Side-chain choices in a nanobody against a bacterial endonuclease-like protein

A surface that mixes oily and charged side chains poses a chemical problem: a binder has to shield the first kind from water without burying the second kind unpaired. The site studied here, on a putative restriction endonuclease-like protein from bacteria, presented such a mixture across a strand and its neighboring helices. The binders were a series of nanobody variants. All structures and outcomes came from computational prediction, and none from a laboratory measurement.

Target sequence: MALLDKAKKLRKNSTCMETKIWHSLRSRRFQGFKFRRQCPLENYIVDFVCIEKKIIIEIDGGQHNDFGQQEYDNKRTDYLNHLGYEVLRFWNDEVQQQFDLVMDVIYRCLIKDV

Starting nanobody: EVQLVESGGGLVQPGGSLRLSCAASGRTISTYAMAWYRQAPGKGRELVAGILRDGSTDYADSVKGRFTISRDNAKNTLYLQMNSLRPEDTAVYYCAAGISGYTSFSRLREPFVFYWGQGTLVTVSS

The two are predicted to dock like this:
């Protein structure tokens, strides 16, 4: 299966919290920045990306307590960082319980404000 | 969800040493940017030391050379070794975790901290 076709399938199966984030980001709704969802980027598919600002947003569900999964996540992040992207990773409960904080973090990273 | 529990605070004389520990549970801290903050009575909370995902560290000027932040990922624990303590180091010390994937110490400042511990009191007094 081509990576583009896989990305299209993932977009159809987004989680509730990914959908909540996407509704805020889509169609330049977030301060005019363009985001793409479930976007193929080299060897990975990322949840959301603003290519212009090199910001990737990832929403993680479930627990990642397995060392194998943690190592995979670290290698993925290192690779994306090597490509010049800053990766912002949020857990589903963080998006659900602290949505305003999540959106403020995303905004500040987009404008490069500390 | 991450829970952070600090320990190791206490009363110490000037020039003494303490090591603070922050036990984390719920998630591993290996991918988080972690920090120690402190709050002296009647003052705002200030960043003391931070450690990024890649192990790089930074310190407030007031503690540089005296304090050392470190992390043991296998024990899911953050540490602050405090040497040459001074009365002005008296404060409640808080363990803090930012979001995963941070690449800069500047993102450890509020509002970028998602998880706080309850704090442990350090008193430096003769």
């Amino acid at each position: 299966m081509a990576l583009l076709d896989k990305a299209k399938k993932l977009r159809k199966n987004s989680t509730c919290m990914e959908t909540k984030i996407w509704h805020s980001l889509r169609s330049r709704r977030f301060q005019g920045f363009k985001f793409r969802r479930q976007c193929p980027l080299e060897n990975y598919i990322v949840d959301f990306v603003c290519i212009e600002k090199k910001i990737i947003i990832e929403i993680d569900g479930g627990q990642h307590n397995d060392f194998g999964q943690q190592e995979y996540d670290n290698k993925r992040t290192d690779y994306l960082n090597h490509l010049g992207y800053e990766v912002l990773r949020f857990w589903n409960d963080e998006v659900q319980q602290q949505f305003d904080l999540v959106m403020d973090v995303i905004y500040r990273c987009l404008i490069k404000d500390v | 969800e991450v829970q952070l529990v600090e320990s190791g605070g206490g009363l110490v004389q000037p020039g003494g040493s303490l090591r603070l520990s922050c036990a984390a549970s719920g998630r591993t801290i290996s991918t988080y940017a972690m920090a120690w903050y402190r709050q002296a009575p009647g003052k705002g909370r200030e960043l003391v030391a931070g450690i990024l995902r890649d192990g790089s560290t930074d310190y407030a000027d007031s503690v540089k050379g005296r304090f050392t932040i470190s992390r043991d990922n296998a024990k899911n624990t953050l540490y602050l070794q405090m040497n040459s303590l001074r009365p002005e180091d008296t404060a409640v010390y808080y363990c803090a975790a930012g979001i995963s994937g941070y690449t800069s110490f500047s993102r450890l400042r509020e509002p970028f901290v998602f998880y706080w511990g309850q704090g442990t009191l350090v008193t430096v007094s003769s």

Residues were numbered sequentially along each chain, without an antibody numbering scheme. Each trial made replacements in the template, meaning the best nanobody up to that point.

Trial 1 combined Y to S at position 102 with S to E at position 106, both in CDR3. Y102 had only grazed target V87 and V105, and S106 had no steady partner. The pair was predicted to be beneficial and entered the template. S102 hydrogen-bonded to target E86, binder Y32 gained a hydrogen bond to target E94, and E106 remained unengaged. A small polar residue plausibly suited position 102, although neither replacement was tested alone.

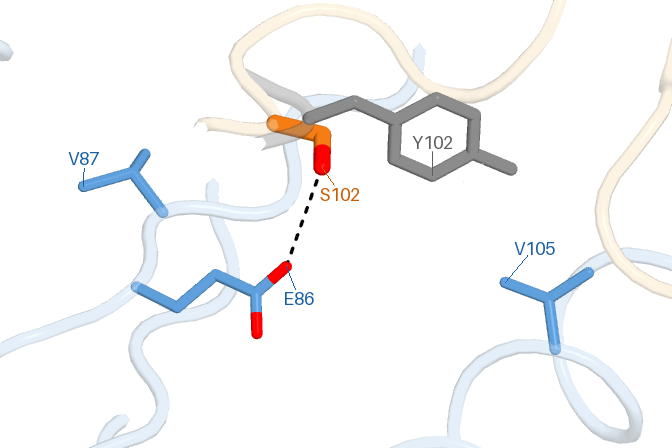
Y (gray) to S (orange) at position 102, with target E86, V87 and V105 in blue. Here and below, any dashes link polar atoms that lie close in one sampled model; only those that persist from model to model count as bonds in the text.

Trial 2 changed I to V at position 99, where isoleucine lay against target L88, F90 and V105. The variant was expected to be a stronger binder and became the template. Valine still met L88 and F90, and binder T103 gained a backbone hydrogen bond to target E86. Trimming one carbon may have let the loop settle along the target strand.

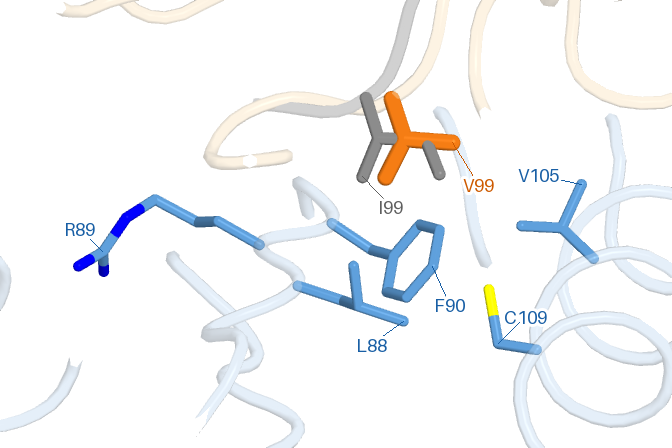
I to V at position 99, with target L88, F90 and V105.

In trial 3, the replacement was T to L at position 31, a CDR1 residue that just brushed target W91. It was predicted to be deleterious and was dropped. Leucine rested on W91 and binder T28 reached target Q70, but binder T103 lost its backbone bond to target E86. Closer contact in CDR1 may have come at the expense of CDR3.

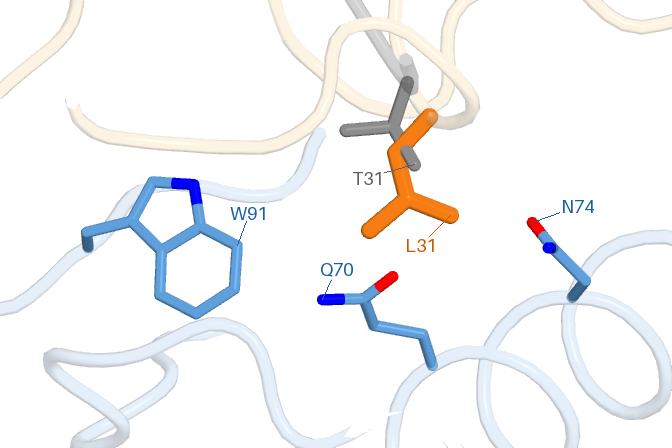
T to L at position 31, with target Q70, N74 and W91.

Trial 4 changed Y to W at position 32, where the CDR1 tyrosine leaned on target W91 and hydrogen-bonded to target E94. A much weaker binder was expected, so tyrosine stayed. Tryptophan found no steady contact, and binder E1, S100 and T103 lost contacts too. The larger ring probably did not fit the available space.

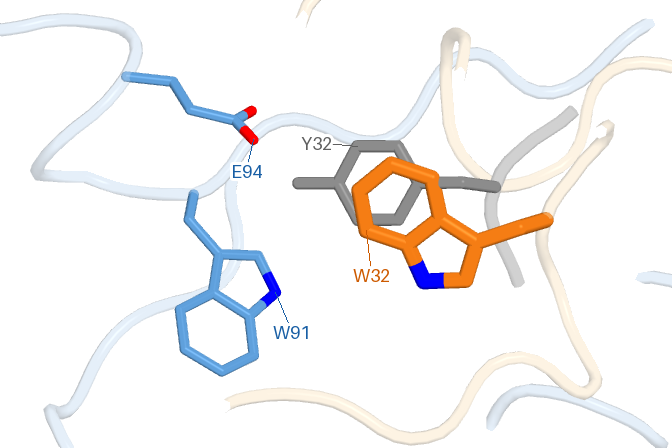
Y to W at position 32, with target W91 and E94.

Trial 5 tested F to V at position 114 in CDR3. Phenylalanine had nestled among target F90, L101, V102 and V105. The replacement was predicted to be strongly deleterious and was not kept. Valine touched target E94 and made a backbone hydrogen bond to target Q98, but was apparently too short to reach the hydrophobic cluster.

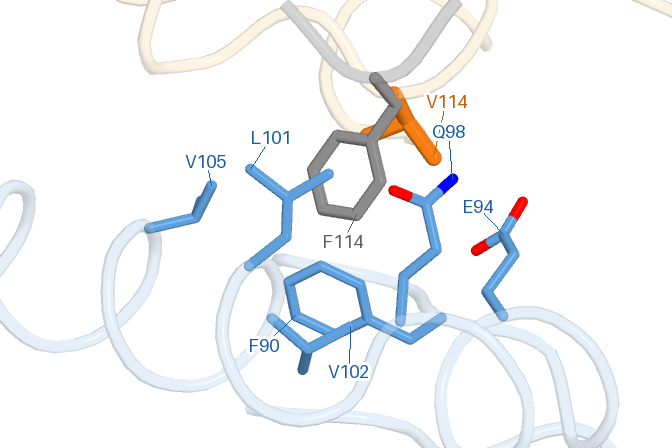
F to V at position 114, with target F90, E94, Q98 and L101.

Trial 6 changed Y to F at position 32, whose ring met target W91 and whose hydroxyl bonded to target E94. This variant was expected to be a far weaker binder and was set aside. Phenylalanine only skimmed W91. Binder R53 gained a hydrogen bond to target N81, but binder R27 and S102 lost their links to target E94 and E86, respectively. The hydroxyl seemed to help position the ring and the surrounding polar network.

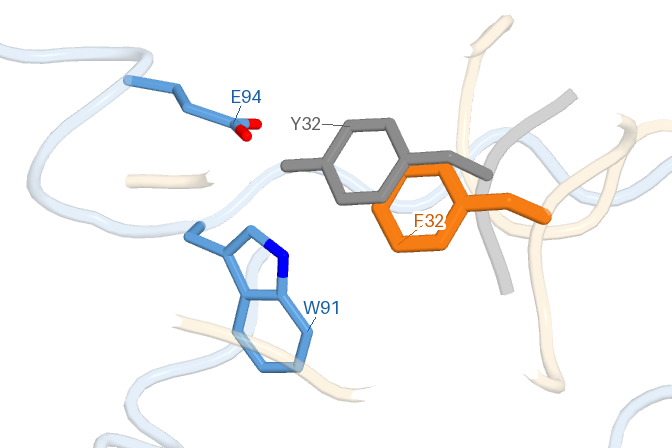
Y to F at position 32, with target W91 and E94.

Trial 7 paired V to W at position 99 with S to Y at position 100. Valine had contacted target L88 and F90, while serine touched target R89 and W91 and paired its backbone with that of R89. Together the replacements were predicted to be highly deleterious, and both were dropped. Tryptophan also reached target V105 and C109, and tyrosine kept R89 but lost W91. Bonds to target E86 and E94 disappeared elsewhere, suggesting that the combined bulk displaced neighboring residues.

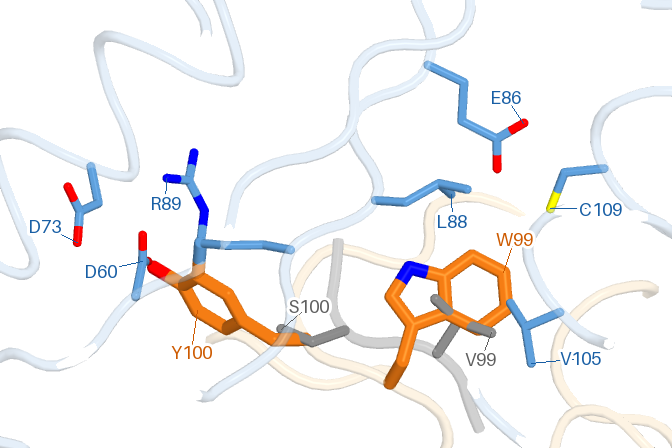
V to W at position 99 and S to Y at position 100, with target L88, R89, V105 and C109.

Trial 8 made the replacement F to K at position 114, where the ring contacted target F90, L101, V102 and V105. The variant was expected to be a much weaker binder, leaving the template unchanged. Its placement on the target was too uncertain to assign contacts. The cost of burying a charge among nonpolar groups was a plausible cause.

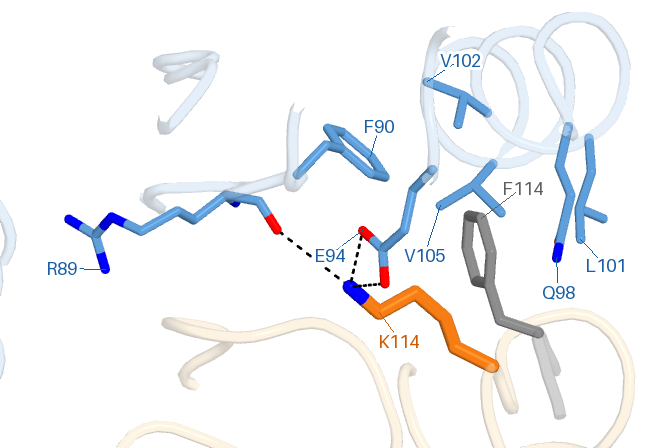
F to K at position 114, with target F90, L101, V102 and V105.

Trial 9 changed Y to N at position 32, the partner of target W91 and E94. The replacement was predicted to be deleterious and was discarded. Asparagine held no lasting contact, presumably for lack of reach. Elsewhere, hydrogen bonds to target N74 and E86 gave way to contacts with target Q70 and N81. The contacts did not explain why asparagine cost less than phenylalanine or tryptophan.

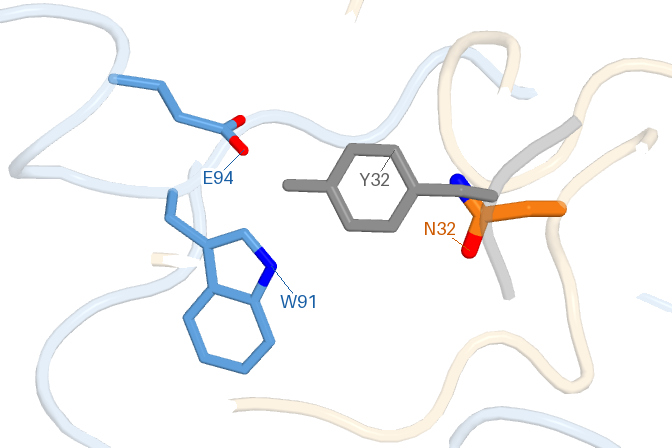
Y to N at position 32, with target W91 and E94.

Trial 10 tested S to K at position 102, where serine hydrogen-bonded to target E86. A far weaker binder was expected, and serine remained. Lysine lay against target N81 and paired its backbone with target V87. Binder T103 now leaned on E86, but neither position hydrogen-bonded to it any longer. The long side chain probably rearranged the loop, and it formed no salt bridge in return.

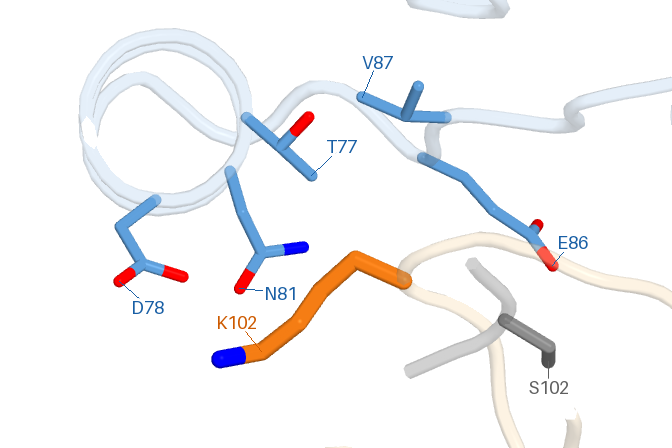
S to K at position 102, with target N81, E86 and V87.

Trial 11 joined T to I at position 31 with R to Q at position 107. Threonine had grazed target W91, while arginine touched target C109 and formed salt bridges with target E86 and D113. The combination was predicted to be strongly deleterious and was not carried forward. Isoleucine rested on W91 and glutamine hydrogen-bonded to E86, but the nanobody shifted and lost backbone bonds to target R89 and E86. Loosening along the strand likely mattered, though neither replacement could be blamed alone.

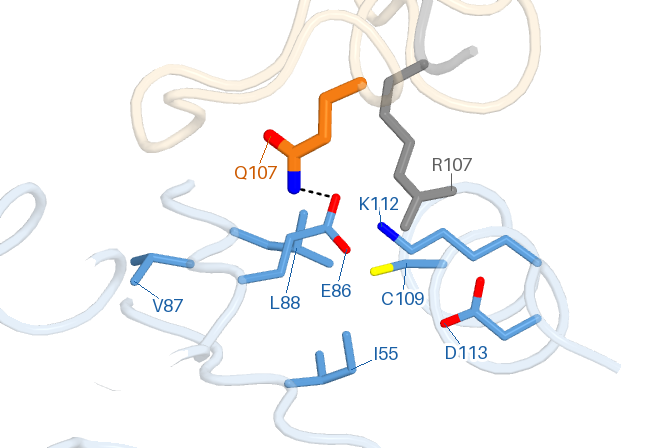
R to Q at position 107, with target E86, C109 and D113.

Trial 12 changed F to I at position 114, where phenylalanine sat against target F90, L101, V102 and V105. The variant was expected to be a stronger binder and became the template. Isoleucine retained only L101, so the contacts did not explain the gain. Its advantage over valine may have been enough nonpolar reach to meet that leucine.

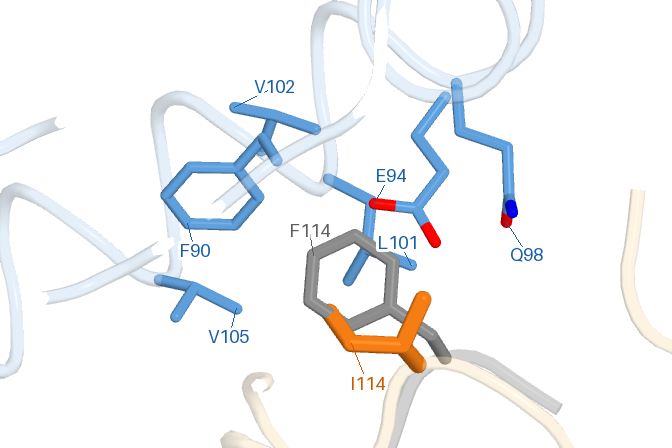
F to I at position 114, with target F90, L101, V102 and V105.

In trial 13, the replacement was R to L at position 107. In this template, arginine touched target E86 and C109 and formed a salt bridge with the former. Leucine was predicted to be beneficial and was kept. It contacted target L88, V105, R108 and C109, while binder T103 added a hydrogen bond to E86 and binder V99 reached V105. Binder P111 and F112 gave up some contact. Covering this largely nonpolar patch apparently outweighed the salt bridge.

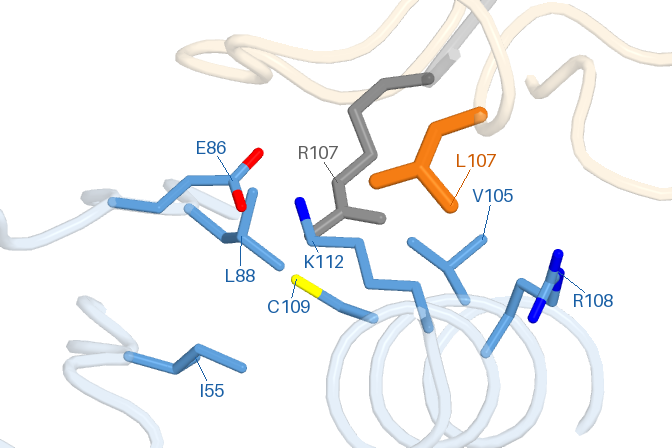
R to L at position 107, with target E86, L88, V105, R108 and C109.

Trial 14 combined R to L at position 27 with G to K at position 101. Arginine had rested on target W91 and formed salt bridges with target D93 and E94, while glycine skimmed target E86, V87 and L88. A much weaker binder was expected, and neither replacement was retained. Leucine had no steady partner. Lysine bonded to target D73 and T77 but sat near the positive charge of target R89. The lost salt bridges, the repulsion or both could have been responsible.

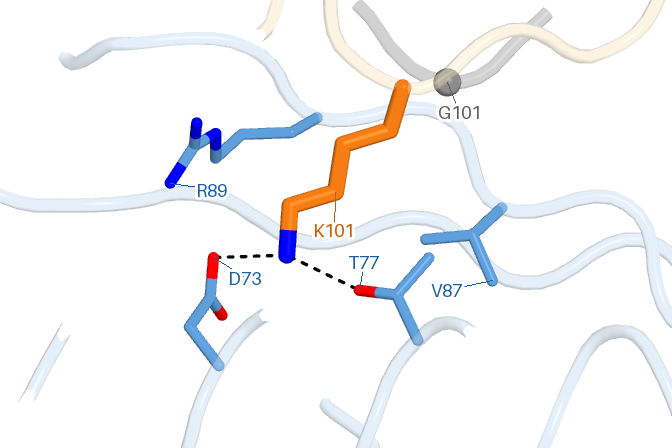
G to K at position 101, with target D73, T77, V87 and R89.

Trial 15 changed V to M at position 113, which made only glancing contact with target L101. It was predicted to be highly deleterious, so valine stayed. Methionine was equally peripheral, yet distant contacts changed: binder R53, for example, traded hydrogen bonding with target N74 for target N81. The local contacts offered no explanation, and the effect may have been indirect.

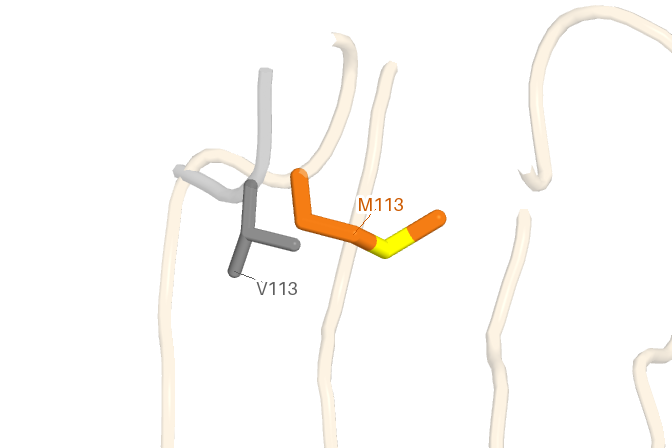
V to M at position 113, with no target residue near enough to be drawn.

Trial 16 paired T to K at position 103 with I to Q at position 114. Threonine had bonded to target E86 through backbone and side chain. Isoleucine, in this template, touched target E94 and L101 and made a backbone hydrogen bond to target Q98. The variant was expected to be a far weaker binder and was dropped. Lysine stayed against E86 but kept only the backbone bond, and glutamine scarcely met the target. A polar amide probably suited the hydrophobic cluster poorly, although the two effects were not separated.

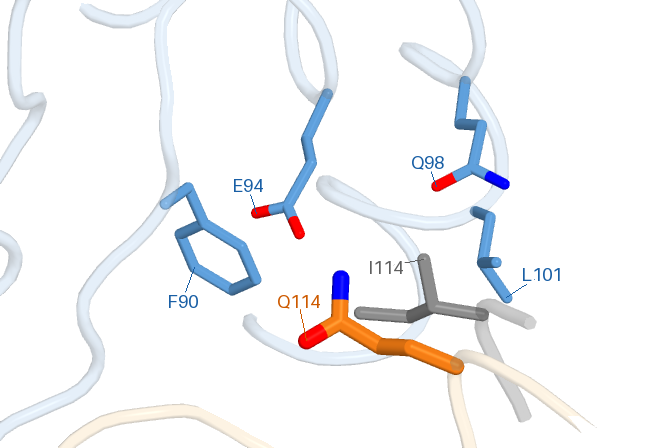
I to Q at position 114, with target F90, E94, Q98 and L101.

The best design overall was the template from trial 13, which differed from the start by V99, S102, E106, L107 and I114. It was expected to be a much stronger binder than the starting nanobody, and its interface was modelled with confidence.

Final nanobody: EVQLVESGGGLVQPGGSLRLSCAASGRTISTYAMAWYRQAPGKGRELVAGILRDGSTDYADSVKGRFTISRDNAKNTLYLQMNSLRPEDTAVYYCAAGVSGSTSFELLREPFVIYWGQGTLVTVSS

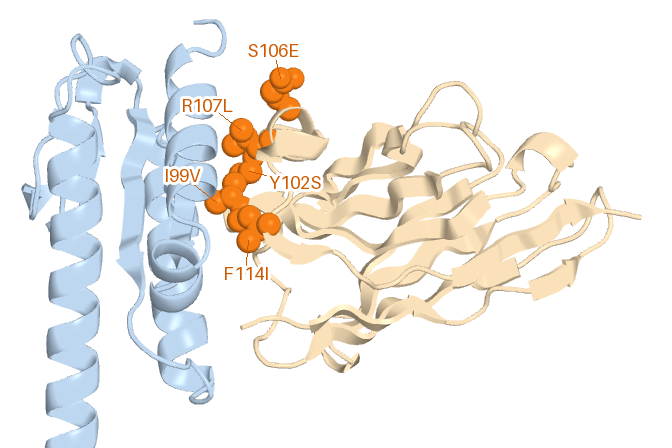
The whole final complex, with the target pale blue, the binder pale orange and the side chains that differ from the start as orange spheres.

The predictions favored a CDR3 that followed the target strand with small polar residues: S100 paired with the backbone of target R89, while S102 and T103 hydrogen-bonded to target E86. Beside them, moderately sized aliphatic side chains, V99, L107 and I114, covered target L88, F90, L101, V105 and C109. In CDR1, Y32 supplied both a ring for target W91 and a hydroxyl for target E94. Salt bridges joined binder R27 to target D93 and E94, binder R53 to target D78, and binder E106 to target R108, though none was tested in isolation.

The predictions disfavored every alternative tried at binder position 32, valine or lysine at 114, and longer side chains at 31, 102 and 113, as well as paired aromatics at 99 and 100. Overall, they favored nonpolar side chains sized to the hydrophobic patch, with the hydrogen bonds to target E86, R89 and E94 left intact.